Side-chain substitutions in an antibody Fv against a HigA antitoxin

Target, a HigA family addiction module antidote protein from Pseudomonadota: MTMHNPPHPGEFIREVYLKPHGITGRALAGKLGVAPSTLNRVLKGTSGISSEMALRLSKTLGRSPESWMAIQDQYELWQARRTIDLDTVEKIEFDTA

Starting Fv, heavy and light variable domains: VH: QVQLVQSGAEVKKPGSSVKVSCKASGGSLKKSFISWVRQAPGQGLEWMGWIFQYFNFTNYAQKFQGRVIITADESSNTAYMELNSLKSEDTAVYYCAKRSFYDGDDVDEPAVETKMIWGQGTMVTVSS VL: DIVLTQTPLSLPVSLGDQASISCRSSQSVDYSFGITLYHWYLQKPGQSPKLLIYKVSNRASGVPDRFSGSGSGTDFTLKISRVEAEDLGVYFCSQLRLGPVITFGAGTKLELK

Folding the sequences together gives this model.
């Protein structure tokens, strides 16, 4: 089932992992082995997560790498559905016989 | 001032289900963790799980996985806990509790937890 | 799983006494970012639990300064410098782990001799 108004991965990290555990962005970046600026762009929602970042997040915070990528995919699809005009996009009908 | 008001006491038979409500007033549940905690008579506190309504995201204690369903309704500002396949061991007071945080920055200042708010508790008695 | 062991389970006191309650975790928690989320709660008869101390040593809003928390690693302590009648009840430690997963100690009953 498609999630209504799914969060950006960065917002999810902040609200579920950082805030309730009192973890700073700098501390998480250290555990992830990335520069604080790289993580901060994700946390602020100006960058998505790469496959490499999903692997690092999975190791550090848990959840599968696929789960991390799915959070991003759900966010991006929901955003795209609100902005993309599909009226000119055509269906191809494929014959079976 | 946020207050959490829970639904009234219930008496249930083994094998049935119970759904306890937790309504907030004086503040929104939207960006809060709403935890459910139970306490059997004369026993300690047992965490059951939480919901973060903003993302419709839940986490359940392993002991209750498959039997507990925690939900929330934004329009009524109410969280719910449903426990299925009740047994006599499920006789307890069930509490909801709200955790909230004052934001820090994202880099060097961690979020600071505000005062946790507890509901008044709901007694659920399971007897034949 | 982490187990929190509180000692003592019962603590008889006279009003004005100092009281000390210990909570020990079965695992060191510093592996989770070096941040230890130990909290202390007081539950009075017929009431819901009330947060006293969060993050080891921070008093919650409205909690008197006679309450203090300390500890590191696996050993944590709640101290009451001068017990008052309103302090009687059951004290619980808790630990929040990544996830978040919450574990409670079994409780310590602070009661009059």
């Amino acid at each position: 089932m498609t999630m209504h108004n799914p969060p950006h991965p960065g917002e999810f990290i902040r609200e579920v992992y950082l805030k309730p555990h009192g973890i700073t962005g700098r501390a998480l970046a250290g555990k992830l082995g990335v520069a604080p600026s790289t993580l901060n762009r994700v946390l602020k929602g100006t960058s998505g997560i790469s496959s490499e970042m999903a692997l690092r997040l999975s190791k550090t915070l848990g959840r599968s790498p696929e789960s991390w990528m799915a959070i991003q995919d759900q966010y991006e699809l929901w955003q795209a559905r609100r902005t993309i005009d599909l009226d000119t996009v055509e269906k191809i009908e494929f014959d079976t016989a | 001032q946020v207050q959490l008001v829970q639904s009234g006491a219930e008496v249930k038979k083994p094998g049935s289900s119970v759904k306890v409500s937790c309504k907030a007033s004086g503040g929104s549940l939207k960006k809060s963790f709403i935890s459910w905690v139970r306490q059997a008579p004369g026993q300690g506190l047992e965490w059951m799980g939480w919901i973060f309504q903003y993302f419709n995201f839940t986490n359940y204690a392993q002991k209750f996985q498959g039997r507990v369903i925690i939900t929330a309704d934004e329009s009524s500002n109410t969280a719910y806990m449903e426990l299925n396949s009740l047994k006599s061991e499920d006789t307890a007071v069930y509490y909801c509790a709200k955790r909230s945080f004052y934001d820090g920055d994202d880099v060097d200042e961690p979020a600071v937890e505000t005062k946790m708010i507890w509901g008044q508790g709901t007694m659920v008695t399971v007897s034949s | 799983d982490i187990v929190l062991t509180q000692t003592p389970l019962s603590l008889p006191v006279s009003l004005g006494d100092q009281a000390s309650i210990s909570c020990r975790s079965s695992q060191s928690v510093d592996y989770s970012f070096g941040i230890t989320l130990y909290h202390w709660y007081l539950q009075k008869p017929g009431q819901s639990p009330k947060l006293l101390i969060y993050k080891v040593s921070n008093r919650a809003s409205g909690v008197p300064d006679r309450f203090s928390g300390s500890g590191s690693g696996t050993d944590f302590t709640l101290k009451i410098s001068r017990v008052e009648a309103e302090d009687l009840g059951v004290y619980f430690c808790s630990q929040l782990r990544l996830g978040p997963v919450i574990t409670f100690g079994a409780g310590t009953k602070l009661e009059l001799k």

The site centered on a helical stretch of the target from Glu11 to His21, the Gly22 to Thr24 loop, and the next helix. Heavy-chain CDR-H2 lay against its Glu11, Phe12, Glu15 and Val16, while CDR-H3 ran from its Lys19 to Arg26. The light chain surrounded target His21 and reached toward target Lys31.

Nothing here was measured experimentally, so all structures and binding effects are computed predictions. Numbering is sequential along each chain, not an antibody scheme. Each variant was built on and compared with the reference, the best design up to that point, and its substitutions were kept only if it did better.

1. Heavy-chain Arg99Val replaced a CDR-H3 arginine that hydrogen-bonded to the backbone of target Pro20. Checked in silico, it looked like a wash. Valine cannot make that bond and had no lasting target contact. Heavy-chain Asp103 also lost its salt bridge to target Lys19, and heavy-chain Val107 let go of target Arg26. These contacts were apparently either minor or compensated for.

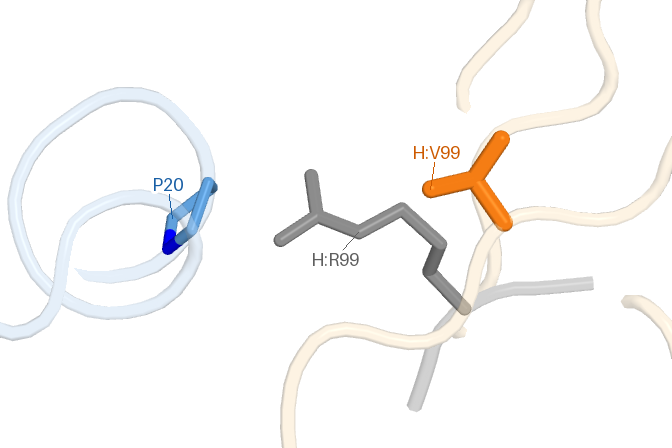
Heavy-chain Arg99Val beside target Pro20, with the old side chain gray, the new one orange and target residues blue, as in all the close-ups. Each close-up shows one of several predicted models, with close polar atoms joined by dashes; a bond that most other predictions lack is treated as absent in the text.

2. Heavy-chain Phe55Ile changed a CDR-H2 ring that rested against target Pro7, Glu11, Phe12, Glu15 and Val16. Under this substitution, the interface was predicted to be neither stronger nor weaker. Isoleucine held on to target Pro7 and Phe12 only, and light-chain Gly99 lost its backbone hydrogen bond to target His21. Covering the hydrophobic part of this patch may have been enough.

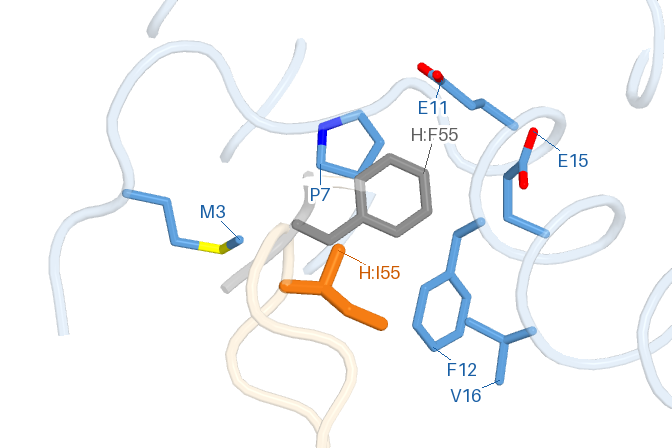
Heavy-chain Phe55Ile with target Met3, Pro7, Glu11, Phe12, Glu15 and Val16.

3. Heavy-chain Ala111Leu enlarged a CDR-H3 residue that sat against target Lys19. The computed outcome was a less stable complex. The variant could not be placed reliably on the target, so there were no new contacts to read. My inference is that a space suited to a methyl group could not take leucine without disturbing the loop.

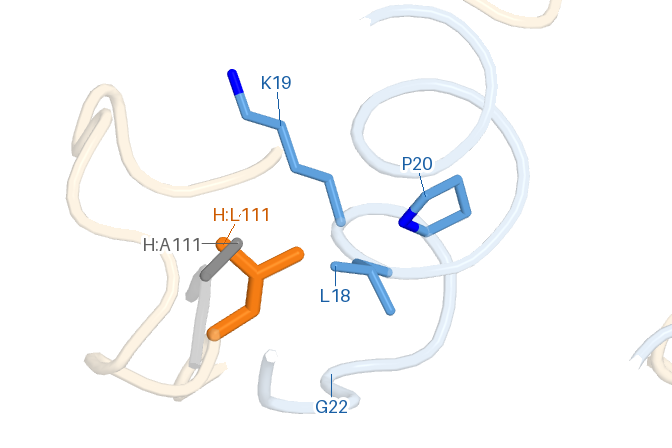
Heavy-chain Ala111Leu with target Leu18, Lys19, Pro20 and Gly22.

4. Light-chain Leu98Thr altered a CDR-L3 leucine nestled against target Tyr17, His21 and Leu61. Taken alone, it was predicted to bind about as tightly as the reference. The shorter, more polar threonine only grazed target His21. Heavy-chain Tyr54 also lost its hydrogen bond to target Glu11, and heavy-chain Val107 its packing against target Arg26. The contacts do not explain why this cost so little.

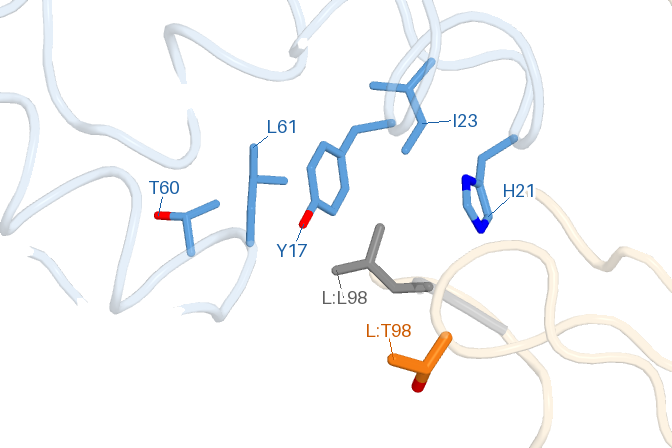
Light-chain Leu98Thr with target Tyr17, His21, Ile23, Thr60 and Leu61.

5. Light-chain Phe33Tyr added a hydroxyl to a CDR-L1 ring touching target Ile23, Leu28 and Lys31. The in silico check showed no real change. Tyrosine settled against target Thr24 and Ala27 instead, while the hydrogen bonds from heavy-chain Tyr54 to target Glu11 and heavy-chain Arg99 to target Pro20 disappeared. The ring seemed to have no single required seat.

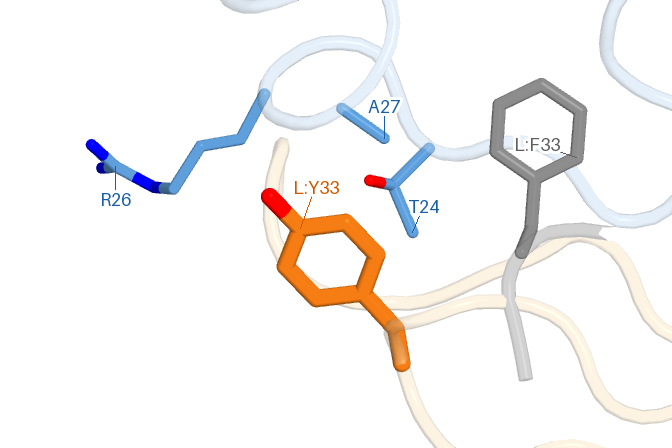
Light-chain Phe33Tyr with target Thr24, Arg26 and Ala27, the old binder superimposed on the new pose.

6. Heavy-chain Phe57Leu came with heavy-chain Asp108Lys. The CDR-H2 phenylalanine had touched target Phe12, Val16 and Arg63, and the CDR-H3 aspartate had formed a salt bridge with target Arg26. With both in place, the modelled interface was about as strong as before. Leucine retained only target Phe12, and lysine found no steady partner. Heavy-chain Val107 lost target Arg26, and heavy-chain Phe101 lost target Pro20. Tolerating a charge reversal suggested that the salt bridge was dispensable, though the two effects could not be separated.

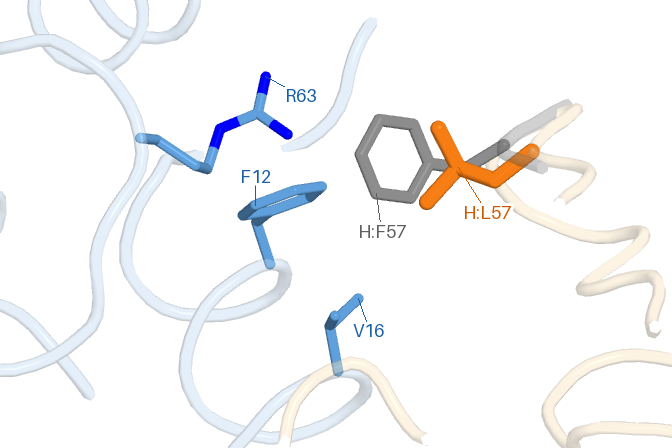
Heavy-chain Phe57Leu with target Phe12, Val16 and Arg63.

7. Light-chain Phe33Gly removed the side chain that lay against target Ile23, Leu28 and Lys31. The predicted stability of the complex was essentially unchanged. Glycine made no persistent contact with the target. Since both tyrosine and glycine were tolerated, this ring probably contributed little despite looking well packed.

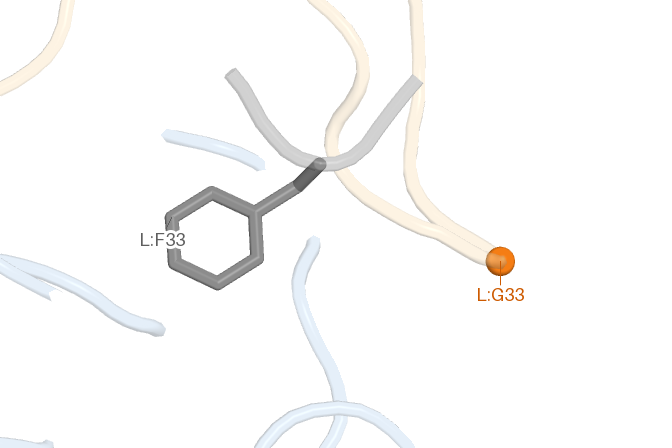
Light-chain Phe33Gly, with the old binder superimposed on the new pose.

8. Heavy-chain Phe55Leu was paired with heavy-chain Lys115Asp. The phenylalanine had covered target Pro7, Glu11, Phe12, Glu15 and Val16, whereas the CDR-H3 lysine had no regular target contact. The prediction was that this variant might well bind as tightly as the reference. Leucine behaved like the earlier isoleucine, keeping target Pro7 and Phe12, and light-chain Gly99 again lost its bond to target His21. The aspartate stayed out of the interface. This fitted the idea that an aliphatic side chain can stand in for the ring.

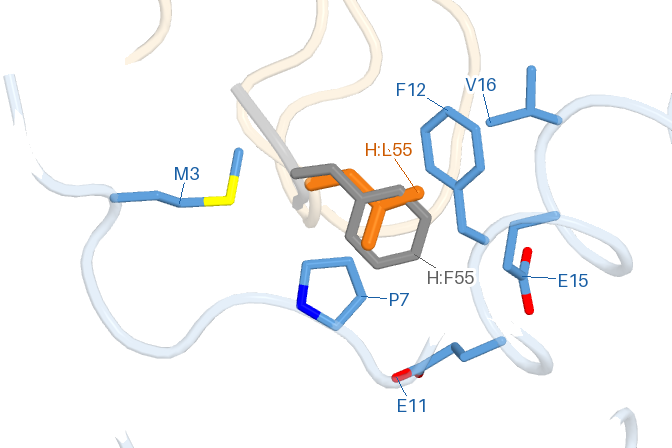
Heavy-chain Phe55Leu with target Met3, Pro7, Glu11, Phe12, Glu15 and Val16.

9. Heavy-chain Glu109Arg and Pro110Ala changed neighbors in CDR-H3. The glutamate had brushed target Thr24, and the proline had rested on target Gly22 and Thr24. In silico, the pair came out about even with the reference. Both new residues touched those same partners only lightly. Heavy-chain Tyr102 and the Gly104 backbone picked up target Lys19, and heavy-chain Asp105 reached target Arg14. Meanwhile, the heavy-chain Asp103 salt bridge to target Lys19 and the heavy-chain Val107 contacts with target Arg26 were lost. The loop appeared to trade one arrangement for a comparable one.

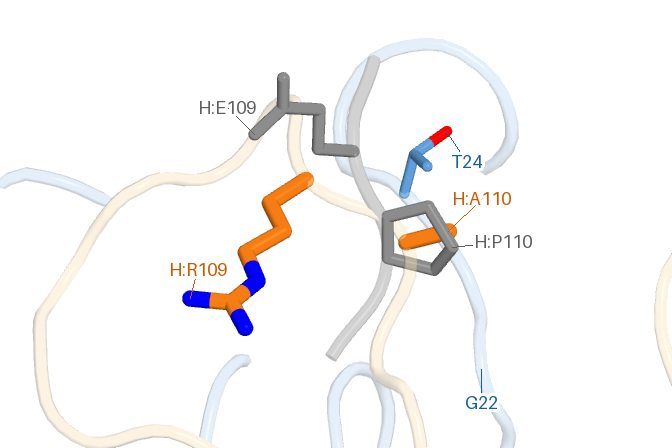
Heavy-chain Pro110Ala and Glu109Arg with target Gly22 and Thr24.

10. Heavy-chain Phe101Trp was combined with light-chain Pro100Gly. The CDR-H3 phenylalanine had lain against target Lys19 and Pro20, and the CDR-L3 proline against target His21. Under these substitutions, the interface was predicted to weaken. No trustworthy bound arrangement emerged. The larger indole may have crowded the center of the site, or glycine may have loosened CDR-L3, but neither was tested alone.

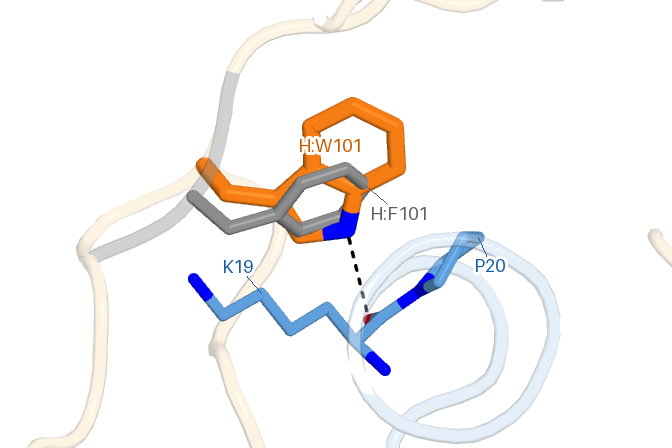
Heavy-chain Phe101Trp with target Lys19 and Pro20.

11. Heavy-chain Lys31Tyr replaced a CDR-H1 lysine in light contact with target Glu11 and Glu15. The substitution was computed to destabilize the complex. How this variant would sit on the target was uncertain. A flexible positive side chain probably suited those glutamates better than a bulky neutral ring, even without close packing.

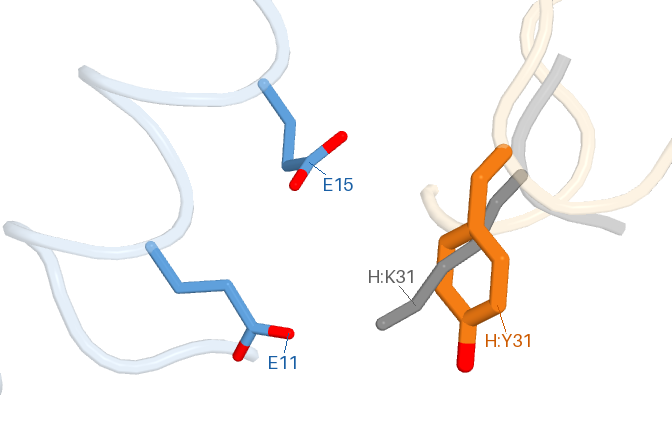
Heavy-chain Lys31Tyr with target Glu11 and Glu15.

12. Heavy-chain Arg99Leu revisited the arginine bonded to the target Pro20 backbone. On its own, it was expected to bind much like the reference. Leucine did not engage the target, and packing was lost between heavy-chain Phe57, Val107 and Pro110 and target Val16, Arg26 and Gly22, respectively. As with valine, the arginine's hydrogen bond seemed optional.

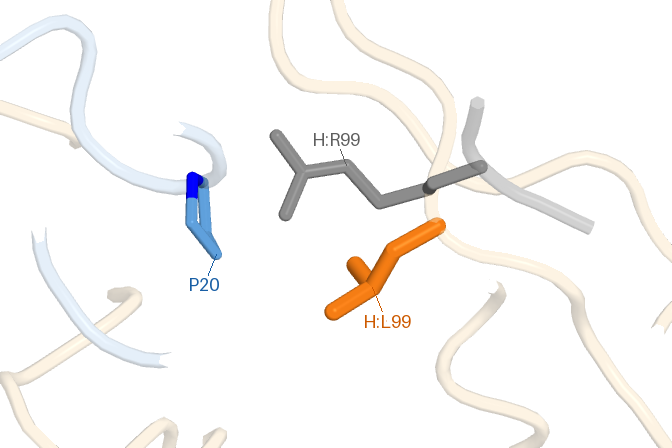
Heavy-chain Arg99Leu with target Pro20.

13. Heavy-chain Tyr102Asp changed a CDR-H3 tyrosine that had no stable contact with the target. Checked in silico, it looked like an upgrade, and it became the reference. The aspartate just reached target Lys19, while heavy-chain Tyr54 lost its bond to target Glu11 and heavy-chain Phe57 lost target Val16. Extra negative charge near the lysine may have helped, but no new salt bridge appeared, and the contacts alone do not account for the gain.

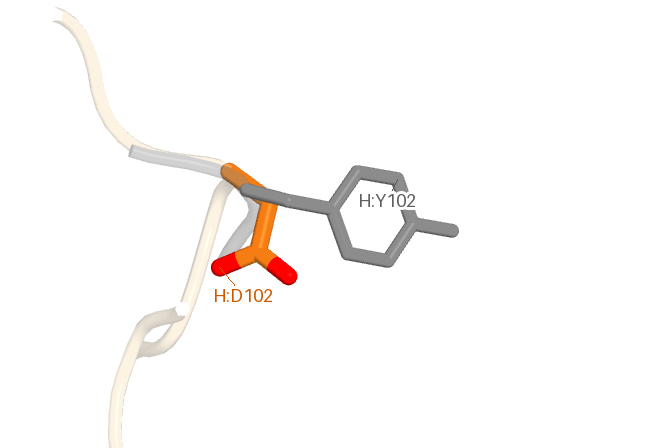
Close-up of heavy-chain Tyr102Asp.

14. Heavy-chain Lys31Glu reversed the charge of a lysine that, in the new reference, formed a salt bridge with target Glu11. The modelled interface became much weaker. No dependable pose was found. The likely cause was losing that bridge while putting an acid next to target Glu11 and Glu15. Together with the tyrosine result, this pointed to a preference for positive charge here.

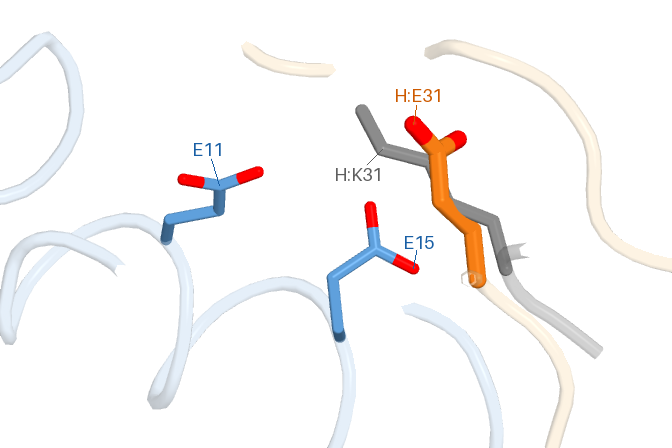
Heavy-chain Lys31Glu with target Glu11 and Glu15.

15. Light-chain Leu96Ile moved the branch point of a CDR-L3 side chain then touching target Pro20 and His21. The predicted outcome was a more stable complex, and this variant took over as the reference, with heavy-chain Tyr102Asp retained. Isoleucine itself had no sustained target contact, though heavy-chain Phe57 regained target Val16. The benefit was presumably indirect, perhaps from beta-branching shaping the loop, and the contacts leave it largely unexplained.

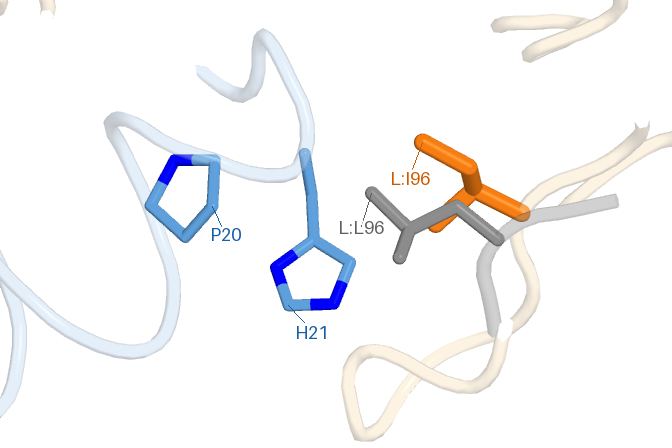
Light-chain Leu96Ile with target Pro20 and His21.

16. Heavy-chain Phe57Asp came with light-chain Arg97Gln. In the reference, the phenylalanine touched target Met3, Phe12 and Val16, and the arginine only skimmed target His21. Together, they were predicted to bind more tightly and were kept. Aspartate stayed against target Phe12 and formed a salt bridge with target Arg63, while the glutamine backbone hydrogen-bonded to target His21. Heavy-chain Phe33 gained target Val16, and heavy-chain Tyr54 gained target Pro7 and recovered its bond to target Glu11. Pairing with the arginine, which neither phenylalanine nor leucine could do, is a plausible reason, but neither substitution can be credited alone.

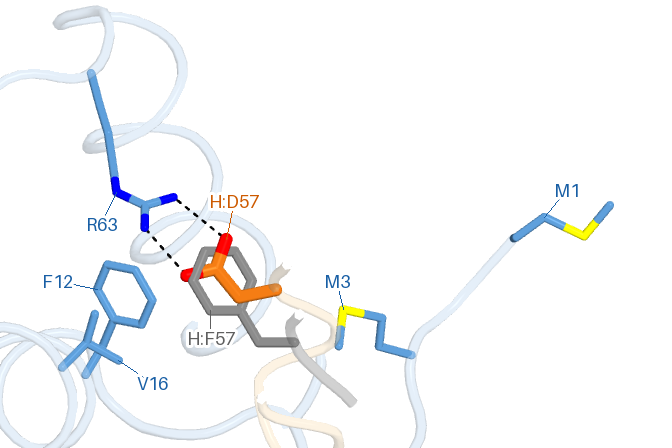
Heavy-chain Phe57Asp with target Met1, Met3, Phe12, Val16 and Arg63.

That variant was the best overall, carrying heavy-chain Phe57Asp and Tyr102Asp plus light-chain Leu96Ile and Arg97Gln. It was predicted to bind far better than the starting Fv, with a confidently modelled interface.

Final sequence: VH: QVQLVQSGAEVKKPGSSVKVSCKASGGSLKKSFISWVRQAPGQGLEWMGWIFQYFNDTNYAQKFQGRVIITADESSNTAYMELNSLKSEDTAVYYCAKRSFDDGDDVDEPAVETKMIWGQGTMVTVSS VL: DIVLTQTPLSLPVSLGDQASISCRSSQSVDYSFGITLYHWYLQKPGQSPKLLIYKVSNRASGVPDRFSGSGSGTDFTLKISRVEAEDLGVYFCSQIQLGPVITFGAGTKLELK

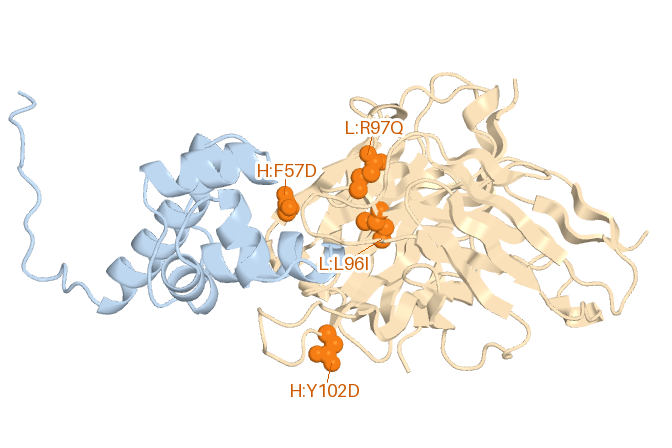
The whole final complex, with the target pale blue, the binder pale orange and the side chains that differ from the start shown as orange spheres.

For this target, the predictions favored a binder that enclosed its Lys19, Pro20 and His21. Heavy-chain Phe33 and Phe101 supplied aromatic packing there, and heavy-chain position 111 did better with small alanine than with leucine. CDR-L3 held target His21 through backbone bonds from residues 97 and 99 and packing from Leu98 and Pro100, with isoleucine preferred at 96. Over target Pro7 and Phe12, heavy-chain position 55 worked with any of the hydrophobic side chains tried.

Around that core, the predictions favored matching charges: lysine at heavy-chain 31 near target Glu11 and Glu15, aspartate at heavy-chain 102 near target Lys19, and probably aspartate at heavy-chain 57 facing target Arg63. Heavy-chain 99 and light-chain 33 and 98 were forgiving, but the changes tried there brought no gain. The predictions argued against extra bulk at heavy-chain 111, heavy-chain Phe101Trp combined with light-chain Pro100Gly, and tyrosine or especially glutamate at heavy-chain 31.